The target is the Bacillus endospore appendages core domain-containing protein.

Target sequence: MLWTNNSALSCCTSKTFVQDQACSTWGTTVAGDTIIYTNNIAQEIFASGYIKYDAGADSITVTFLNGTTTVDSLTIPPQGSSTFTQRGFDTIQVTTASAGAHQGEICLTVRYSLS

Starting minibinder: GITYHIEFDRSDGAFVRFEARDAQGRLLRRLDLFPDAAQVRPQVQILLERYRDDADMQRMRRQFLREYDAEQAAQ

Predicted structure:
């Protein structure tokens, strides 16, 4: 997206929007649900990114939530990764089936209107 | 430690960037606002209020207002 003064391009986008890019590690040592991303800022977001599962024994389930409602889910085998394009979630959680070290990374870009 | 950077697009005020990187220079956070060019300061203030519970953003709040006001005065 070009933000310099170009007359052909300056009229073509929403006047106010936000891109919020965040990258972090995630990890847990217990079985169960672990929140790895939360967005309390916007009511509706559009997001893309990836989740890596770098260390652990069993496949994990990654769940995209809006409040308590599941928007979508995916499964990542050990040492695997998955990309995603999702909308309308406020939380991403990882579910691990067993105790022990589970570690990985998450990186995503979220877009939303400020108004 | 974490390095914080604030950036403005001066050509027409097309965006404001808040950025945090770790000690190795890896990107931790990048927040870009694409404001109405006539309302940059008030729209950044709206953004900062929405992120009022984000410690990194609130850490940068006073620094942003100071730098933005200084940049506008220099123009």
């Amino acid at each position: 997206m070009l933000w310099t003064n170009n007359s052909a391009l300056s009229c073509c986008t929403s006047k106010t929007f936000v891109q919020d890019q965040a990258c972090s590690t995630w990890g847990t040592t217990v079985a169960g649900d672990t929140i790895i991303y939360t967005n309390n800022i916007a009511q509706e977001i559009f997001a893309s990114g990836y989740i890596k599962y770098d260390a652990g024994a069993d496949s994990i389930t990654v769940t995209f939530l809006n409040g308590t409602t599941t928007v979508d889910s995916l499964t990542i085998p050990p040492q695997g990764s998955s990309t995603f394009t999702q909308r309308g979630f406020d939380t991403i959680q990882v579910t691990t089936a067993s105790a022990g070290a589970h570690q990985g990374e998450i990186c995503l870009t979220v877009r939303y209107s400020l108004s | 430690g974490i390095t914080y950077h604030i950036e403005f697009d001066r050509s027409d005020g097309a965006f404001v960037r808040f950025e945090a990187r770790d000690a190795q220079g890896r990107l931790l956070r990048r927040l870009d606002l694409f404001p109405d060019a006539a309302q940059v300061r008030p729209q950044v203030q709206i953004l900062l209020e929405r992120y009022r519970d984000d410690a990194d953003m609130q850490r940068m709040r006073r620094q942003f207002l100071r730098e933005y006001d200084a940049e506008q005065a220099a123009q």

Every structure and binding outcome described here is a computational prediction, not a measurement.

Problem: The binder's loop residue Ala14 grazes target Trp3, Phe15 in strand 2 rests against it, and Arg30 in strand 3 shares a backbone hydrogen bond with target Gln21. Could A14V/F15E/R30N cost the binder some of its grip?

Solution: Yes, the predicted grip loosens, and the starting design stays. Asn30 keeps the backbone bond, but Val14 and Glu15 leave Trp3, and binder Leu27 leaves Gln21. No single mutation can be blamed.

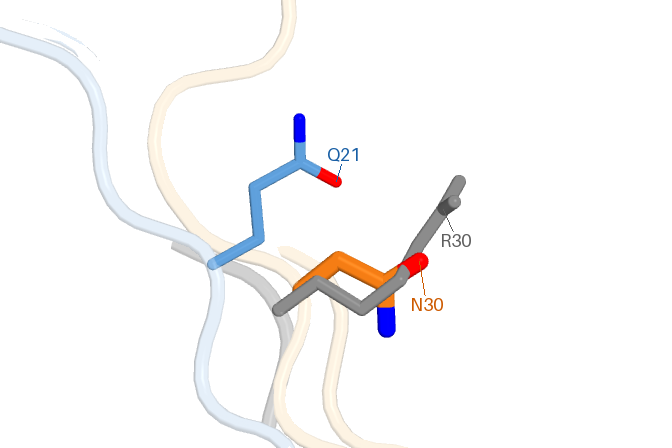
R30N beside target Gln21, with the old side chain gray, the new one orange and target residues blue. Throughout, dashed lines are the polar contacts of just the one model drawn; the text follows the consensus of the predictions, so the two can differ.

Problem: Binder Asp9, in strand 1, brushes target Trp3 and Thr4, while binder Phe15 lies against Trp3. Is D9E/F15R expected to enhance or reduce affinity?

Solution: It is expected to enhance it, and this becomes the best design so far. Neither new residue holds a target contact, and binder Leu31 leaves target Val18. The contacts do not explain the gain, but packing against Trp3 appears dispensable.

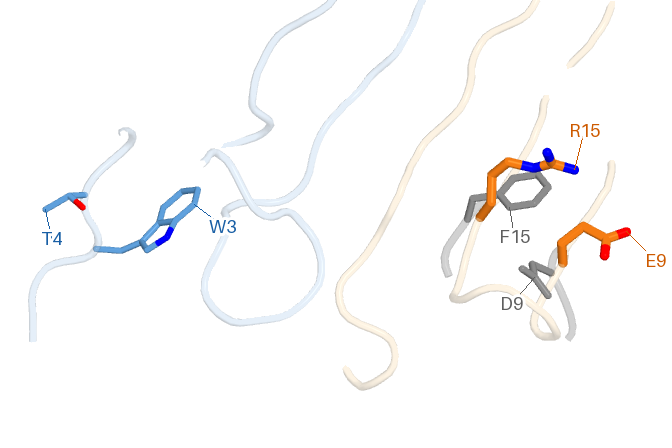
D9E/F15R with target Trp3 and Thr4.

Problem: Binder Leu28, in strand 3, pairs its backbone with target Cys23, and binder Gln43, in helix 1, touches target Thr16 and Leu114. After L28K/Q43D, how well does the design bind?

Solution: Probably less well than the best design so far, so it is set aside. Lys28 retains the pairing, which needs no particular side chain. Asp43 hydrogen-bonds to Thr16 but leaves Leu114, so a new hydrogen bond need not mean a net gain.

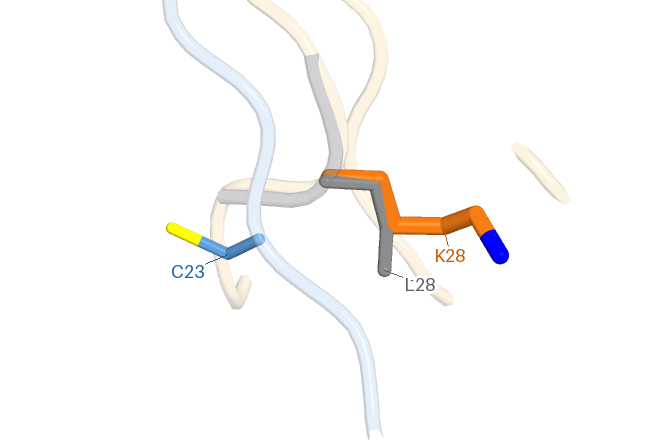
L28K with target Cys23.

Problem: Binder Arg29, in strand 3, forms a salt bridge with target Asp20 and touches Ala22. Binder Leu47, in helix 1, meets target Val18 and Leu114. Is R29F/L47P a gain, a loss or neutral for binding?

Solution: A large predicted loss, with no reliable placement on the target. Phenylalanine cannot form the salt bridge and proline tends to break helices, so either could be responsible.

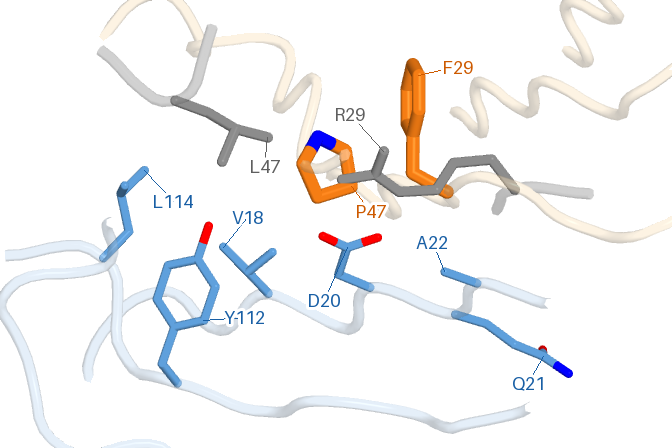
R29F/L47P laid onto the earlier pose, with target Val18, Asp20, Ala22 and Leu114.

Problem: Binder Asp36, in a loop, grazes target Thr16, while binder Gln43 rests on Thr16 and Leu114. Could D36P/Q43D weaken the grip?

Solution: Yes, the modelled grip loosens greatly. Pro36 settles against target Ser14 and Thr16, and Asp43 hydrogen-bonds to Thr16, but binder Leu27 leaves target Gln21. Proline may constrain the loop unfavorably, though its effect is not isolated.

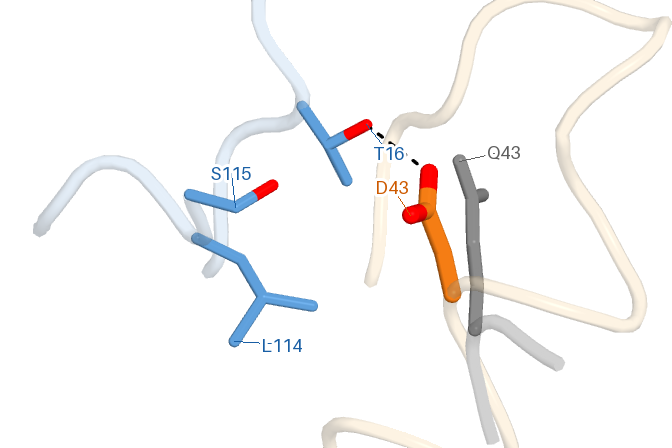
Q43D with target Thr16, Leu114 and Ser115.

Problem: The binder's loop residue Arg26 has no lasting target contact, while its Ile46, in helix 1, leans on target Leu114. Is R26N/I46L expected to be affinity-enhancing or affinity-reducing?

Solution: Expected to be reducing. The binder shifts, Asn26 stays clear of the target, and neither Leu46 nor Leu47 packs against Leu114. Leucine is similarly hydrophobic to isoleucine but branches differently, so shape may matter here.

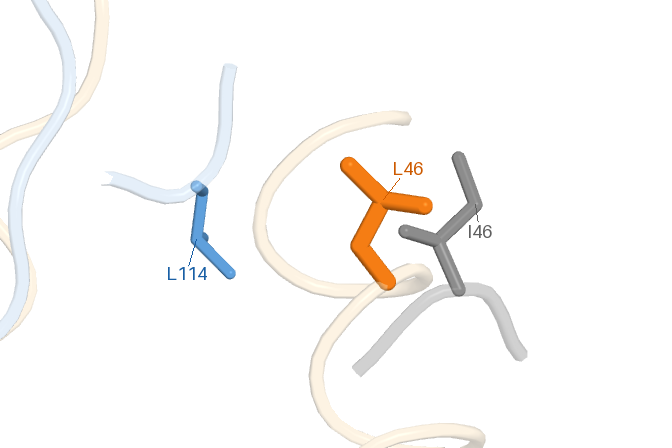
I46L with target Leu114.

Problem: Binder Arg30 pairs with the backbone of target Gln21, and binder Leu47 covers target Val18 and Leu114. How well does the R30L/L47Y design bind?

Solution: Probably far less well, and no dependable bound arrangement emerges. Tyrosine might crowd the hydrophobic patch, or losing arginine's charge might matter, but there are no contacts to judge by.

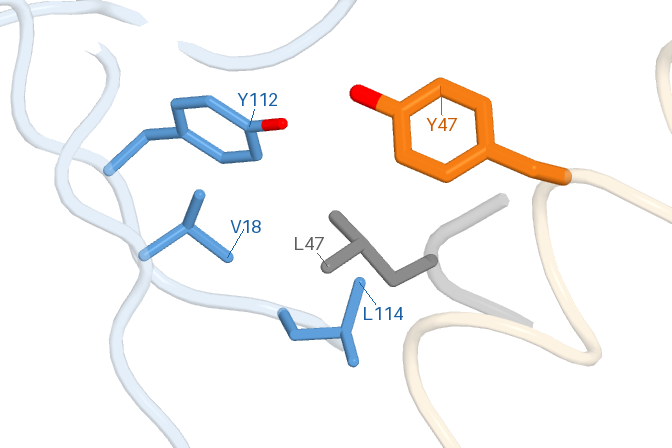
L47Y laid onto the earlier pose, with target Val18, Tyr112 and Leu114.

Problem: Binder Arg29 engages target Asp20 and Ala22, and its neighbor Arg30 bonds to the backbone of target Gln21. Should R29W/R30K be labelled gain, loss or neutral?

Solution: Loss, and a large one in the prediction, which cannot place the binder with confidence. Lysine preserves the charge at position 30, so suspicion falls mainly on tryptophan, which is bulky and cannot balance Asp20's charge.

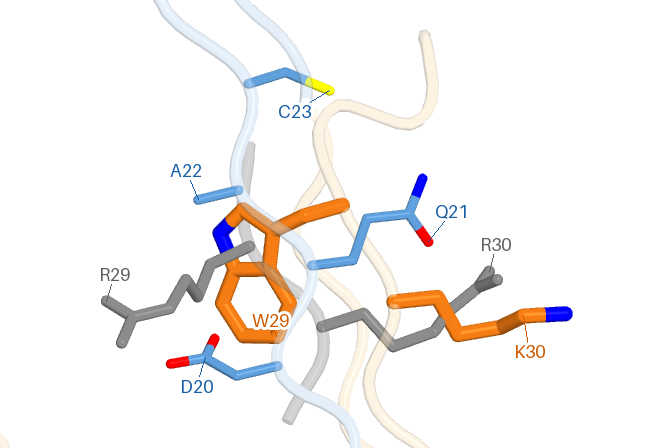
R29W/R30K laid onto the earlier pose, with target Asp20, Gln21, Ala22 and Cys23.

Problem: In the binder, His5 of strand 1 holds no target contact, Asp36 brushes target Thr16, and Gln43 touches Thr16 and Leu114. Could H5R/D36P/Q43D cost some grip?

Solution: Yes, the predicted grip loosens. Pro36 only skims the target, and Asp43 gains a hydrogen bond to Thr16 while leaving Leu114. Binder Arg50 loses its hydrogen bond to the target's own Gln43. The setback is smaller than with D36P/Q43D alone, so Arg5 seems to help, though it has no steady contact to explain this.

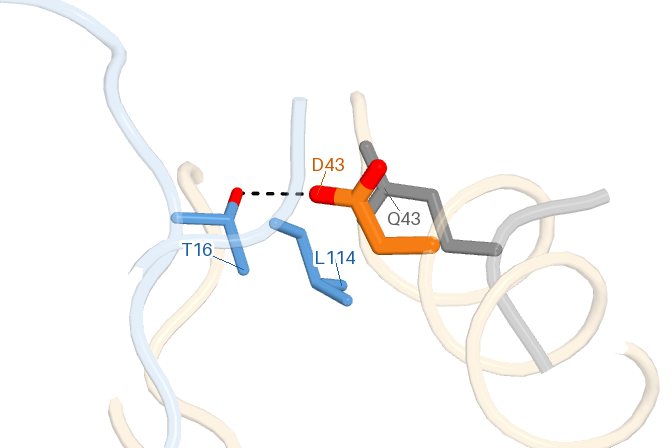
Q43D with target Thr16 and Leu114.

Problem: Binder Leu33, in strand 3, lightly touches target Phe17, Val18 and Leu114, and binder Leu47 sits against the latter two. Is L33F/L47M expected to raise or lower affinity?

Solution: Expected to lower it. Both new residues pack against Val18 and Leu114, but binder Gln43 loses its packing with target Thr16, and binder Ile46 with Leu114. The added bulk may nudge helix 1 away.

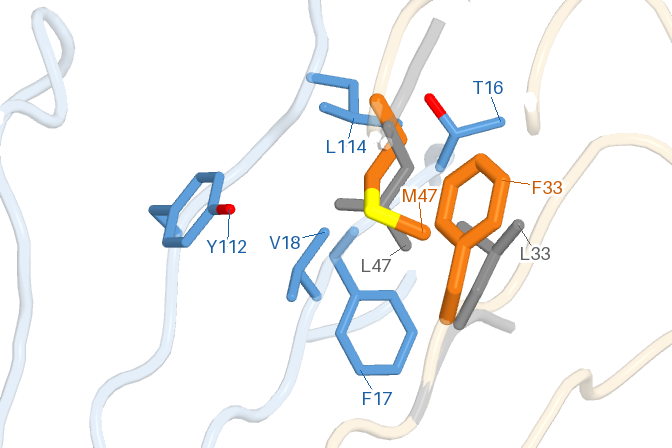
L33F/L47M with target Thr16, Phe17, Val18, Tyr112 and Leu114.

Problem: In the binder, Leu28 pairs with target Cys23, Gln43 touches target Thr16 and Leu114, and Arg61, in helix 2, makes no stable target contact. After L28K/Q43D/R61F, how well does the design bind?

Solution: Probably better, and all three mutations join D9E/F15R in the best design so far. Lys28 keeps the backbone bond, and Asp43 hydrogen-bonds to Thr16 while retaining Leu114. Because L28K/Q43D alone fares worse, R61F makes the difference in this setting. Phe61 has no steady target contact either, so it may act through the binder's own fold.

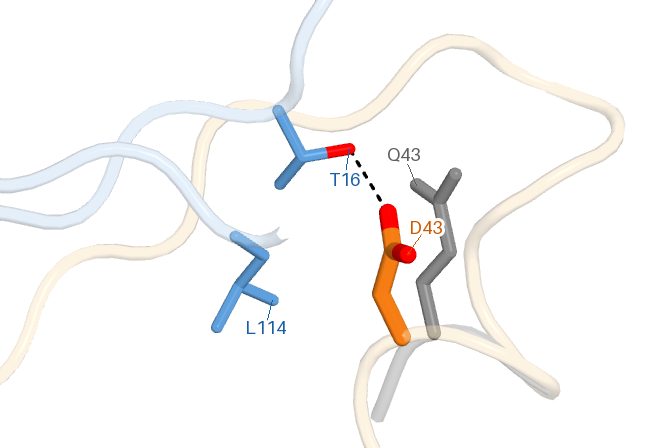
Q43D beside target Thr16 and Leu114.

Problem: Binder Arg30 bonds to the backbone of target Gln21, and binder Leu47 now rests only on target Leu114. Does R30Y/L47M count as a gain, a loss or neutral?

Solution: A large computed loss. Tyr30 keeps the bond and lies against Gln21, and Met47 adds target Val18. However, binder Leu27 leaves Gln21 and binder Phe34 leaves target Gln19, suggesting that the new packing comes at its neighbors' expense.

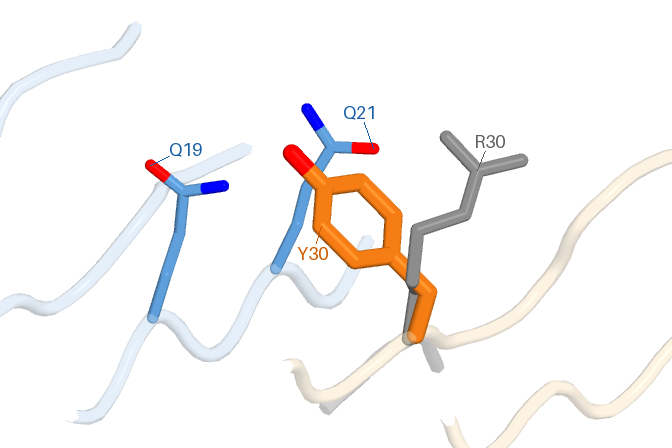
R30Y with target Gln19 and Gln21.

Problem: In binder strand 3, Asp32 and Phe34 pair with the backbones of target Gln19 and Phe17 respectively, and Phe34 packs against both. In helix 1, Tyr51 hydrogen-bonds to target Asp20 and Tyr112 and touches Ile41. Could D32Y/F34L/Y51W loosen the grip?

Solution: Yes, the predicted grip loosens sharply. Tyr32 keeps its backbone bond, but Leu34 loses its own and merely grazes the target. Trp51 still bonds to Tyr112 but abandons Asp20. Losing the phenylalanine ring and losing the tyrosine hydroxyl are both plausible causes.

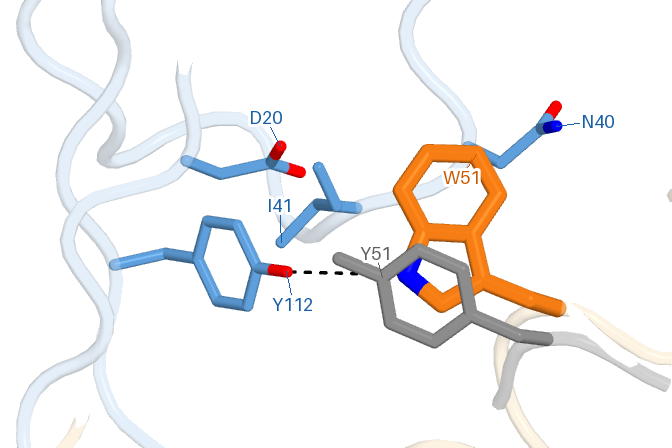
Y51W with target Asp20, Asn40, Ile41 and Tyr112.

Problem: Binder Asp36 now brushes target Ser14, and binder Leu47 meets target Leu114. Is D36N/L47Y expected to enhance or reduce affinity?

Solution: Expected to do neither, so it is not kept. Asn36 still brushes Ser14. Tyr47 retains Leu114, reaches target Ile41 and hydrogen-bonds to target Tyr112, perhaps offset by packing lost at binder Leu27, Leu31 and Phe34. Tyrosine can therefore fit here, hinting that the R30L/L47Y result reflects R30L or the different parent design.

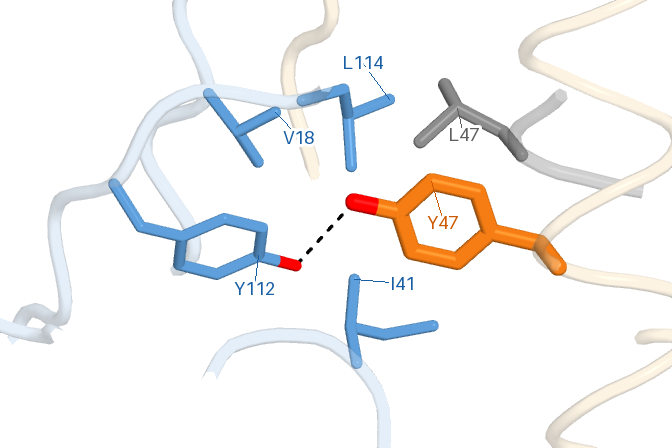
L47Y with target Val18, Ile41, Tyr112 and Leu114.

Problem: In the binder, Arg29 forms the salt bridge with target Asp20, Arg30 pairs with target Gln21, and Asp43 hydrogen-bonds to target Thr16. After R29L/R30Y/D43I, how well does the design bind?

Solution: Probably much less well, with no trustworthy model of the complex. Leucine cannot supply the salt bridge, nor isoleucine a side-chain hydrogen bond, though the mutations' separate effects are unknown.

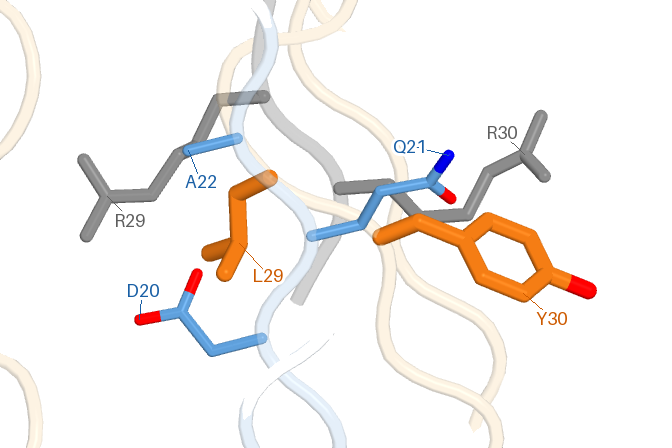
R29L/R30Y laid onto the earlier pose, with target Asp20, Gln21 and Ala22.

Problem: The binder's loop residue Pro35 skims target Thr16, and its Ala55, in helix 2, has no lasting target contact. Is P35V/A55P a gain, a loss or neutral?

Solution: Neutral in the prediction, and not carried forward. Val35 packs against Thr16, while Pro55 stays off the interface. Extra packing at this edge seems to add little.

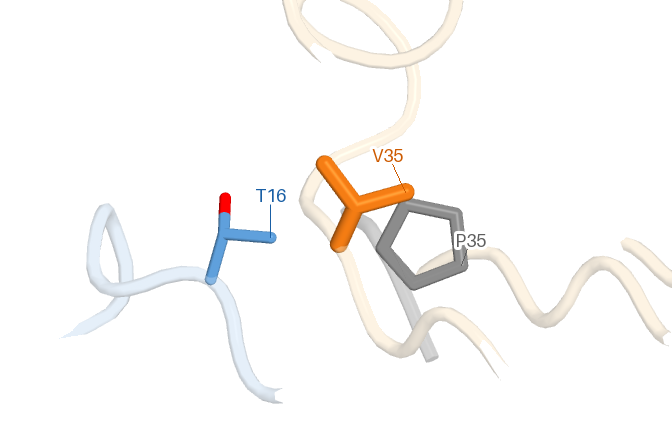
P35V with target Thr16.

Problem: Binder Arg30 pairs with target Gln21, while binder Asp43 hydrogen-bonds to target Thr16 and touches Leu114. Could R30M/D43Q cost the binder some grip?

Solution: Yes, the modelled grip loosens. Met30 and Gln43 preserve those interactions, so the contacts do not explain the decline. Arginine may offer something at position 30 beyond its backbone bond.

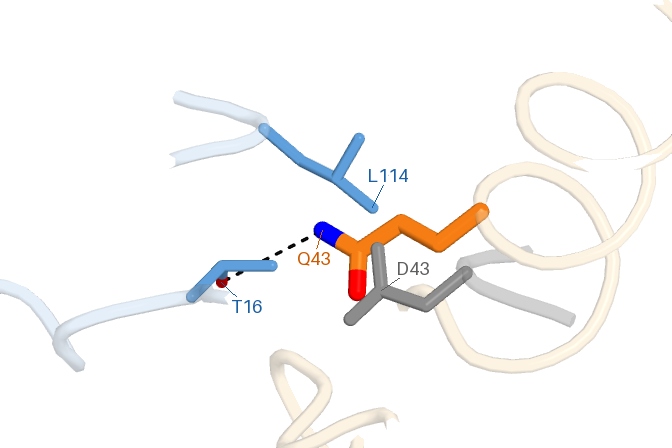
D43Q with target Thr16 and Leu114.

The best design overall carries D9E/F15R/L28K/Q43D/R61F. It has a confidently modelled interface and is predicted to bind far better than the start.

Final sequence: GITYHIEFERSDGARVRFEARDAQGRLKRRLDLFPDAAQVRPDVQILLERYRDDADMQRMFRQFLREYDAEQAAQ

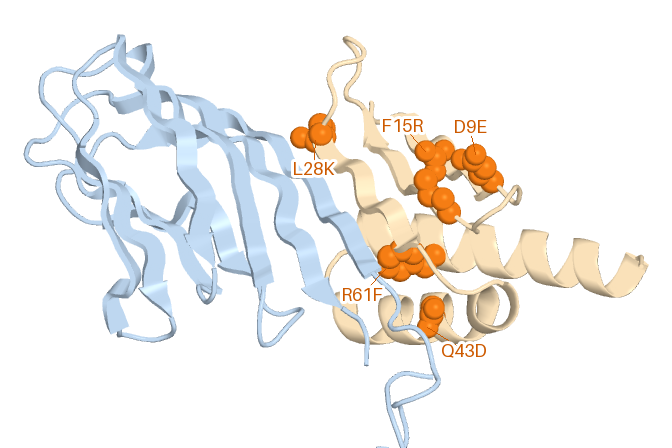
The final complex, with the target pale blue, the binder pale orange and side chains that differ from the start as orange spheres.

The predictions favor a binder whose strand 3 pairs with the target's strand, with backbone bonds from positions 28, 30, 32 and 34 to target Cys23, Gln21, Gln19 and Phe17. They favor Arg29 for its salt bridge to target Asp20, arginine at 30, and aromatic Phe34 against target Phe17 and Gln19. In helix 1, they favor a polar residue at 43 near target Thr16, hydrophobic Ile46 and Leu47 against target Leu114, and Tyr51 bonding to target Asp20 and Tyr112. Away from the interface, they favor Glu9 with Arg15, and Phe61 alongside Lys28 and Asp43.

They disfavor hydrophobic replacements for Arg29, substitutions at Arg30, proline at 36 or 47, and added bulk that displaces existing contacts, although each of these cautions is inferred from designs carrying several mutations.